Reading a nanobody interface on muconolactone Delta-isomerase

The target is muconolactone Delta-isomerase: MALFHVRMDVAIPRDLDPKVRDETIAKEKAYSQELQRSGKWPEIWRIVGQYSNISIFDVESADELHEILWNLPLFPYMNIEIMPLTKHGSDVK

The starting design is a nanobody, numbered sequentially along its chain: QVQLVETGGGLVQPGGSLRLSCTASGFDYRPFIWTWYRQAPGKQRELVAVIILFGGSTNYTDSVRGRFTISRDNTKNMVYLQMNSLKPEDTAVYYCNVGNSPSWGQGTQVTVSS

A model of the two together, with the target as the first chain:
């Protein structure tokens, strides 16, 4: 079990075919929802005012995180920043 | 490089059935999303069906919902499209795709003629 903080900033090209854009966004939503339901993507938050999110992933390894991110339908249009996390000594849980 | 091979197309009468197959290879990481598209003459390629590996969720374009079923074989990197109750408007070249790959196969022709 490994925790990662991930920031994803999305910039879809303005000249992308609108049908392709809409299909890609729909696939992205379905994919992320499946991962959330599986417990691998426990948190996803909208960064207010931006086509961006802050997410927490709970995965087996960095390799698994890489596979998950690489499979994102919107991956070609993303800038991704990753920060590995671990349990904080002050955590009461 | 991702390579995609579609098979199973053919000529059928309206109301008939076909089962399409898709094999993917050459990927550096396991594909978690498999998609079937189709392209009719003179039209843009359109999404038909999606399957997502983790939960097995499926989704379909409205015109095929209830008639087409996408399924997968995890052991063989294969995806199928079972097409029942075929109509002339289903005539198209059918393509599969994986993840966000820009690569396309040759497709498989499905012709439904009355």
């Amino acid at each position: 079990m490994a925790l990662f903080h991930v920031r994803m900033d999305v910039a879809i090209p303005r000249d992308l075919d609108p049908k392709v854009r809409d299909e890609t966004i729909a696939k992205e939503k379905a994919y992320s929802q499946e991962l959330q339901r599986s417990g691998k993507w426990p948190e996803i938050w909208r960064i207010v005012g931006q086509y961006s999110n802050i997410s927490i992933f709970d995965v087996e390894s960095a390799d698994e995180l890489h596979e998950i991110l690489w499979n994102l339908p919107l991956f070609p249009y993303m800038n991704i920043e990753i920060m590995p996390l671990t349990k904080h000594g002050s955590d009461v849980k | 490089q991702v390579q995609l091979v579609e098979t199973g197309g053919g000529l059928v009468q309206p109301g008939g059935s076909l089962r399409l197959s898709c094999t993917a290879s050459g990927f550096d990481y396991r594909p978690f999303i498999w998609t079937w598209y189709r392209q009719a003459p003179g039209k843009q390629r359109e999404l038909v069906a999606v399957i997502i590996l983790f939960g097995g969720s499926t989704n379909y374009t409205d015109s095929v919902r209830g008639r087409f079923t996408i399924s997968r074989d995890n052991t063989k990197n294969m995806v199928y499209l079972q097409m029942n109750s075929l109509k002339p408007e289903d005539t198209a070249v059918y393509y599969c795709n994986v993840g966000n790959s820009p690569s396309w196969g040759q497709g498989t022709q499905v012709t439904v003629s009355s």

Its CDR1 lies against target Y31 and the stretch from E67 to P73, while CDR2 covers the helix bearing target A30, Y31, E34 and L35. Framework residues meet target E23 and K27, and CDR3 reaches target P73 and P76. All structures and all gains or losses in binding are computed rather than measured. Each candidate is built on, and compared with, the best design so far, called the template.

In silico, I33T should sharply lower affinity for the target. The CDR1 isoleucine packs against target Y31 and P73, and with threonine no reliable pose emerges. A smaller, polar side chain probably covers these rings poorly.

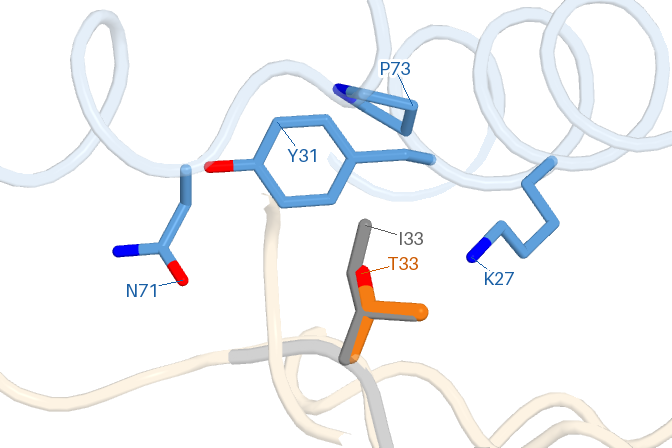
I33T laid onto the template's pose near target K27, Y31, N71 and P73, with the old side chain gray, the new one orange and target residues blue. Each close-up shows one of several predicted models, with close polar atoms joined by dashes; the text counts only contacts that most of the models share.

Under T35S in CDR1 with G56L in CDR2, predicted affinity holds about steady. Before and after, these positions only graze target K27 and E34, respectively, which may explain their tolerance. Nearby, binder L53 gains packing while I52 and F54 lose some. Neither substitution is kept.

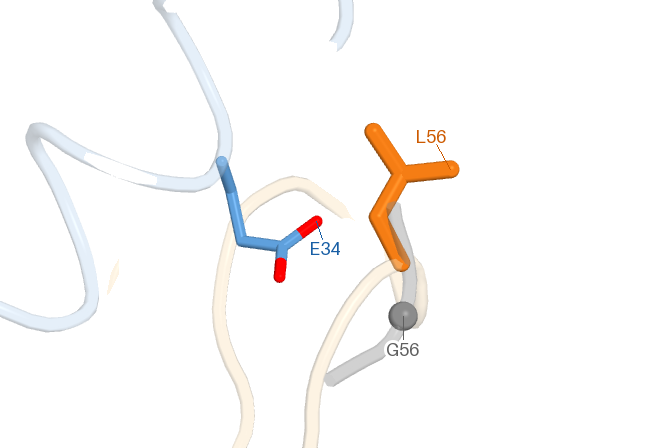
G56L beside target E34.

Introduced into the template, S57G produces a predicted loss in binding. This CDR2 serine rests against target E34 and hydrogen-bonds to it, whereas the glycine candidate has no dependable pose. Losing the hydroxyl and loosening the backbone could both contribute.

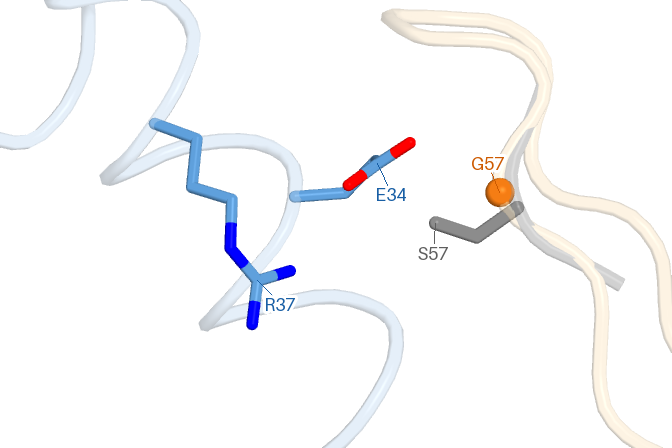
S57G with target E34 and R37.

In this model, I52N appears to leave the binder far worse at binding. The CDR2 isoleucine lies across target A30, Y31 and E34, and the asparagine candidate cannot be placed with confidence. An amide is probably a poor replacement for hydrocarbon against this helix face.

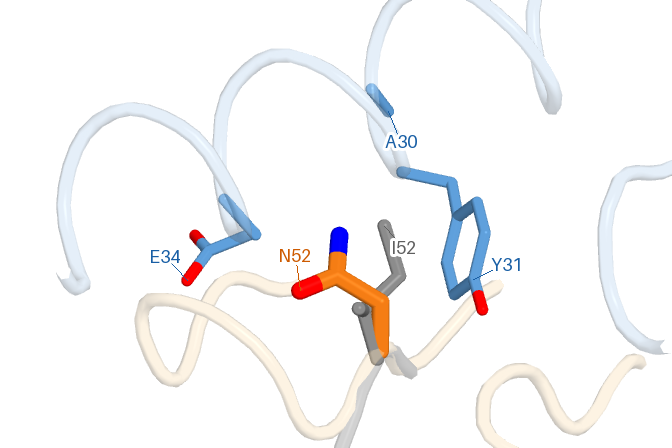
I52N laid onto the template's pose near target A30, Y31 and E34.

F32V with G55R is predicted to weaken binding greatly. In the template, F32 of CDR1 packs among target Y31, E67, I68 and N71, and the backbone of G55 in CDR2 bonds to target E34. The candidate's pose is uncertain, and the loss cannot be assigned to either substitution.

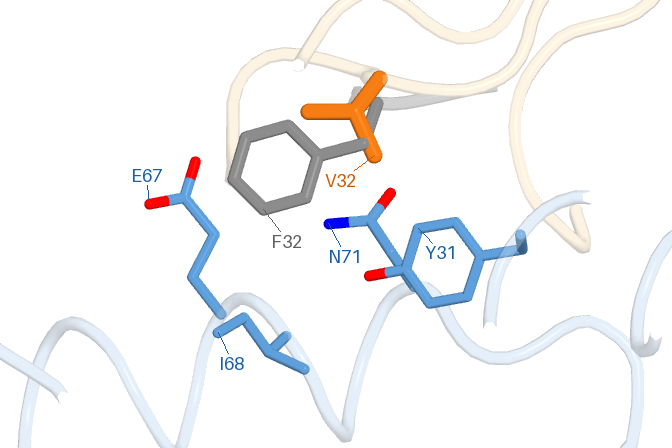
F32V with target Y31, E67, I68 and N71.

In silico, F54I should raise affinity. The CDR2 phenylalanine contacts target Y31, L35, K40 and I68. Isoleucine keeps Y31 and L35 and adds E34, while binder R30 gains packing on target E67. A compact aliphatic group may fit against the helix more easily than a ring. This candidate becomes the template.

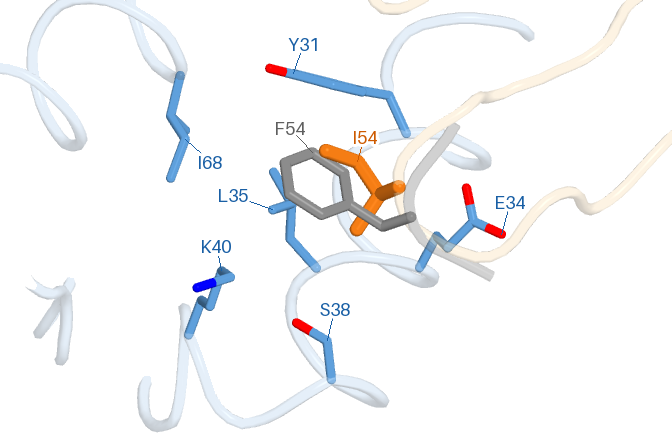
F54I with target Y31, E34, L35, S38, K40 and I68.

Under F32L, computed affinity goes up. Leucine keeps the phenylalanine's packing on target Y31, E67, I68 and N71, and its backbone bond to N71. Elsewhere, binder Q44 and I54 gain contacts with target lysines, while CDR2 loses some with target E34. The contacts do not clearly explain the gain, though leucine may fill the same site with less crowding. F32L joins F54I in the template.

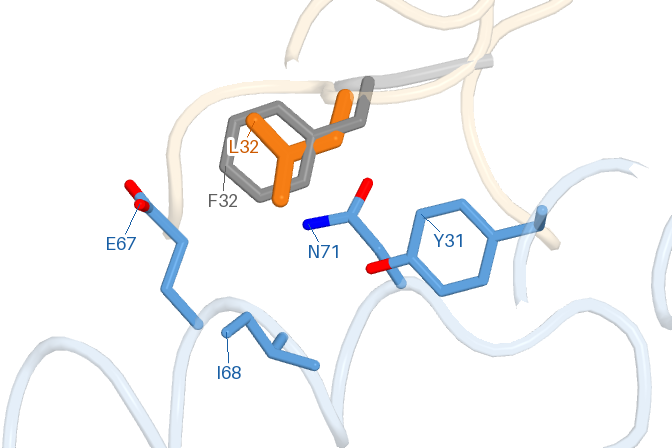
F32L with target Y31, E67, I68 and N71.

Introduced together, I33F and G55H produce a large predicted loss in binding. Phenylalanine adds target K27 and N71 to the isoleucine's partners, and histidine keeps the backbone bond to target E34 while packing on E34 and S38. However, binder N100 loses target P76, and I54 loses target K40. Either ring might displace its neighbours, so more contacts need not mean a better fit.

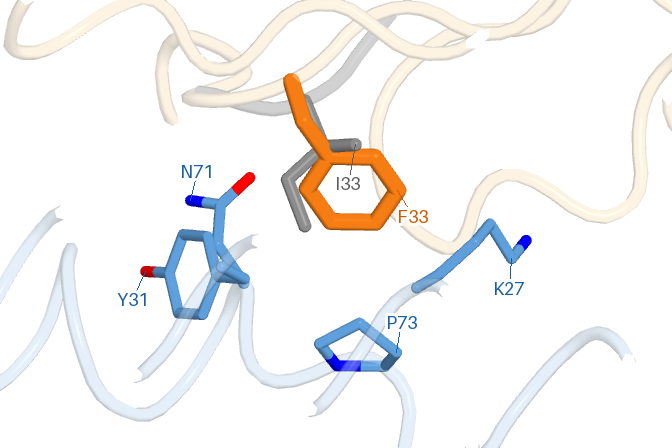
I33F with target K27, Y31, N71 and P73.

In this model, L32T leaves the binder much worse at binding. Threonine keeps the backbone bond to target N71 and forms a hydrogen bond to target Y31, but gives up leucine's packing on Y31 and I68. The polar bond apparently cannot repay the lost hydrophobic contact.

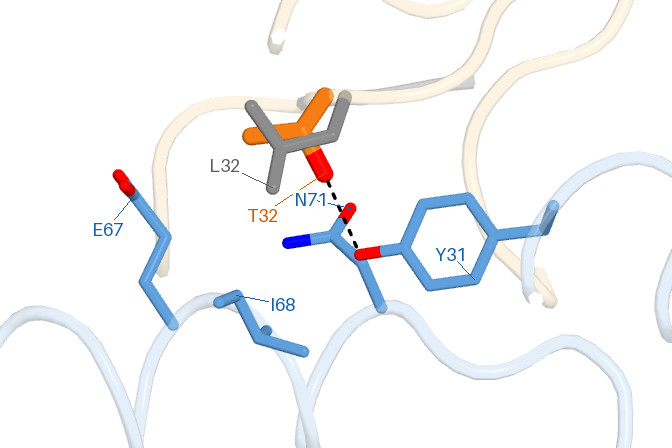
L32T with target Y31, E67, I68 and N71.

I33Y is predicted to weaken binding. Tyrosine retains target Y31 and P73, adds packing on target N71 and bonds to its backbone. Yet binder Q44, I54 and N100 each lose a contact, suggesting that the larger ring shifts the wider interface.

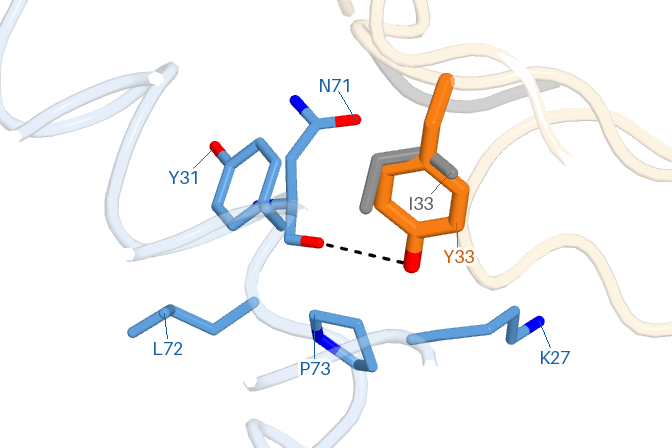
I33Y with target K27, Y31, N71, L72 and P73.

In silico, I33M with I52V should lower affinity substantially. Methionine adds target K27 to Y31 and P73, while valine trades target A30 for L35. Binder Y29 and Q44 lose hydrogen bonds to target H66 and D17. Both substitutions preserve hydrophobic character, so shape may be at fault, but their effects cannot be separated here.

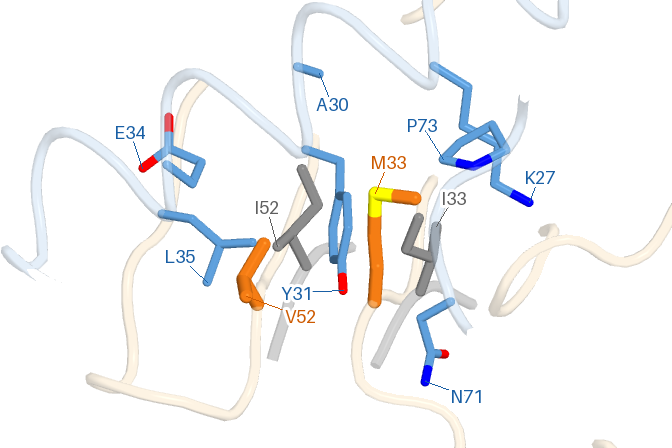
I33M and I52V with target K27, A30, Y31, E34, L35, N71 and P73.

Under P31R in CDR1, predicted affinity goes down. Both proline and arginine merely brush target N71, but binder Y29 loses target H66 and binder L32 loses target I68. Proline restricts the backbone, so its likely role is to position its neighbours.

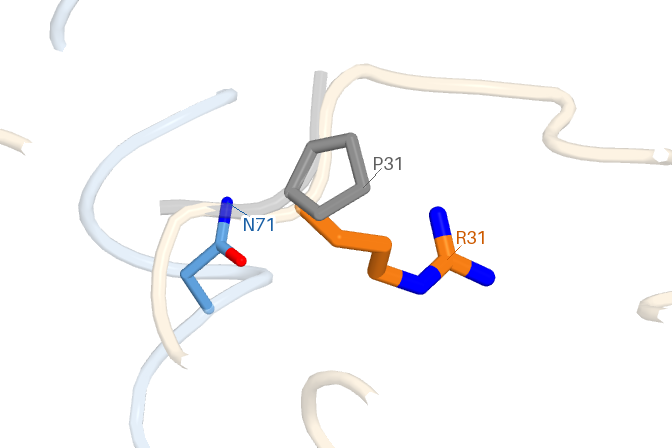
P31R beside target N71.

Introduced into the template, G55S produces a large predicted loss in binding. Serine preserves glycine's backbone bond to target E34 and adds another hydrogen bond to the same residue. The contacts do not explain this result.

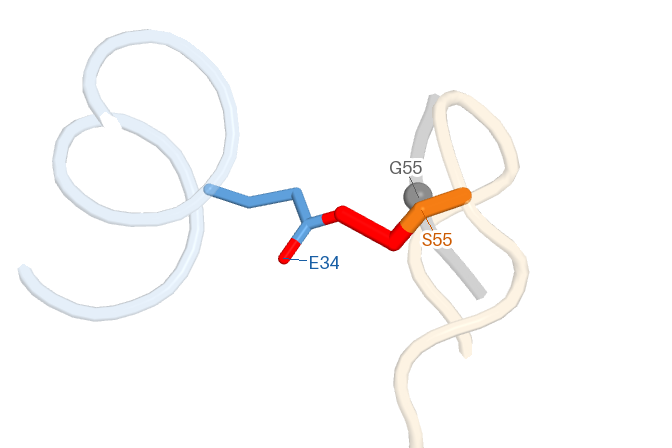
G55S beside target E34.

In this model, L32V with I52T leaves the binder far worse at binding, and no trustworthy pose is found. Valine shortens the side chain that reaches target Y31 and I68, while threonine puts a hydroxyl where isoleucine meets target A30, Y31 and E34. Either could undermine the packing around that tyrosine.

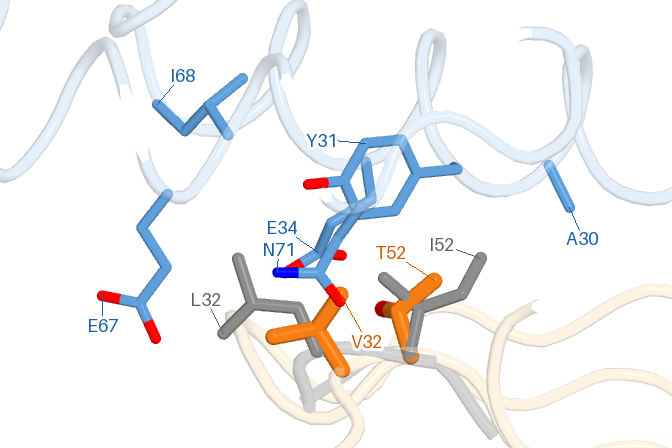
L32V and I52T with target A30, Y31, E34, E67, I68 and N71.

Y29S with L32M, both in CDR1, is predicted to weaken binding. Serine keeps target W70 and touches E67, but loses the tyrosine's packing and hydrogen bond with target H66. Methionine retains leucine's partners except target I68. Both losses are plausible causes.

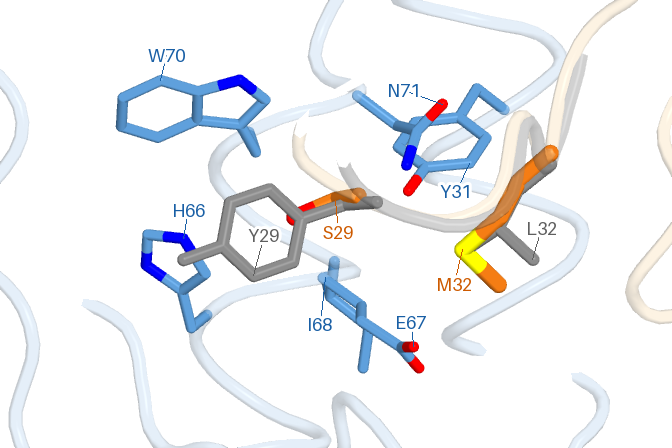
Y29S and L32M with target Y31, H66, E67, I68, W70 and N71.

In silico, G56N should leave affinity about the same. Like glycine, asparagine has only marginal contact with target E34, consistent with a position at the edge of the interface. The template keeps glycine.

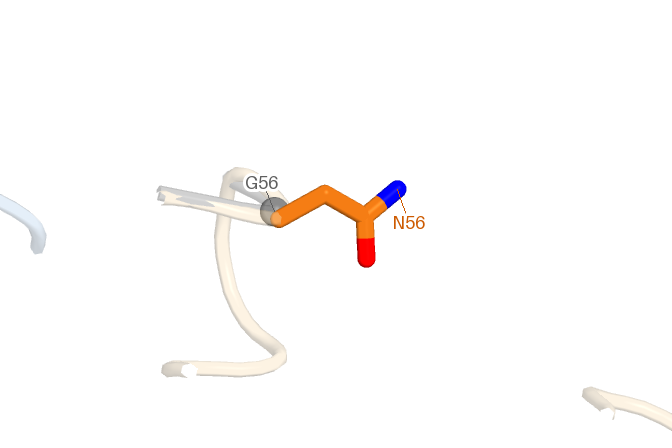
G56N, with no target residue close enough to be drawn.

Under I52V with G55I, computed affinity goes up. Valine gives up target A30 but holds Y31 and E34. Isoleucine replaces glycine's backbone bond to target E34 with packing on E34, L35, S38 and K40. Binder Y29 also shifts from target H66 to N71, and binder Y37 gains target E23. Extending the nonpolar surface of CDR2 plausibly helps, although neither substitution is tested alone. Both enter the template.

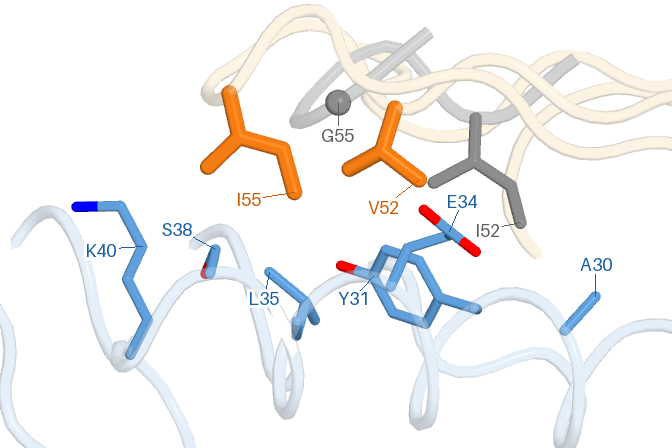
I52V and G55I with target A30, Y31, E34, L35, S38 and K40.

Introduced into the template, Y29V produces a predicted loss in binding. Tyrosine packs on target W70 and N71, whereas valine reaches only W70. Contacts gained by binder R30, V98 and N100 apparently do not make up for the missing ring. Tyrosine stays.

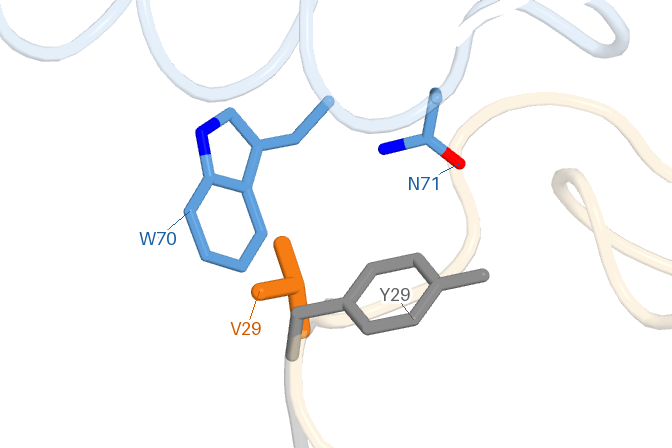
Y29V with target W70 and N71.

The best design overall carries F32L, I52V, F54I and G55I. It is predicted to bind far better than the starting design, and its modelled interface is a confident one.

Its sequence is: QVQLVETGGGLVQPGGSLRLSCTASGFDYRPLIWTWYRQAPGKQRELVAVIVLIIGSTNYTDSVRGRFTISRDNTKNMVYLQMNSLKPEDTAVYYCNVGNSPSWGQGTQVTVSS

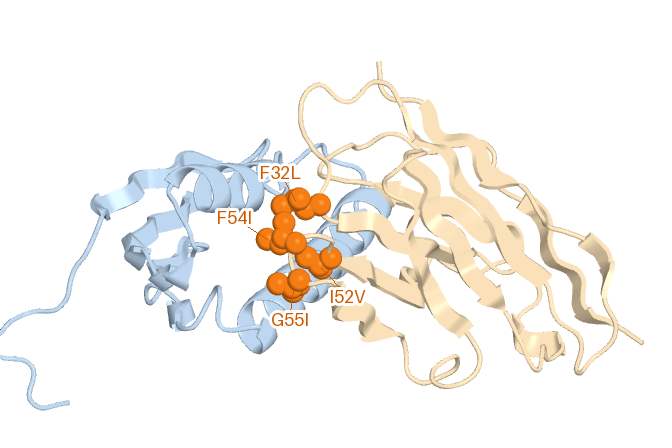
The final complex, with the target pale blue, the binder pale orange and side chains that differ from the start as orange spheres.

For this target, the predictions favor medium-sized aliphatic side chains around target Y31, L35 and I68. In CDR1, leucine is preferred at binder position 32, reaching target I68 while its backbone bonds to N71, and isoleucine at 33, against target Y31. In CDR2, they favor isoleucine at 54 and the pairing of valine at 52 with isoleucine at 55, which together cover the target from Y31 to K40.

Around this core, the predictions favor keeping binder Y29 against target W70, P31 as a likely brace for CDR1, and S57 bonded to target E34. Binder position 56 tolerates change without benefit. The final model also has salt bridges from binder R30 to target E67 and from binder R45 to target E23, and bonds from CDR3 to target K27 and W70, though no substitution tests these residues. The changes to avoid are small polar side chains at binder positions 32, 33, 52 and 55, bulky rings at 33, and hydrogen bonds gained at the expense of close hydrophobic packing.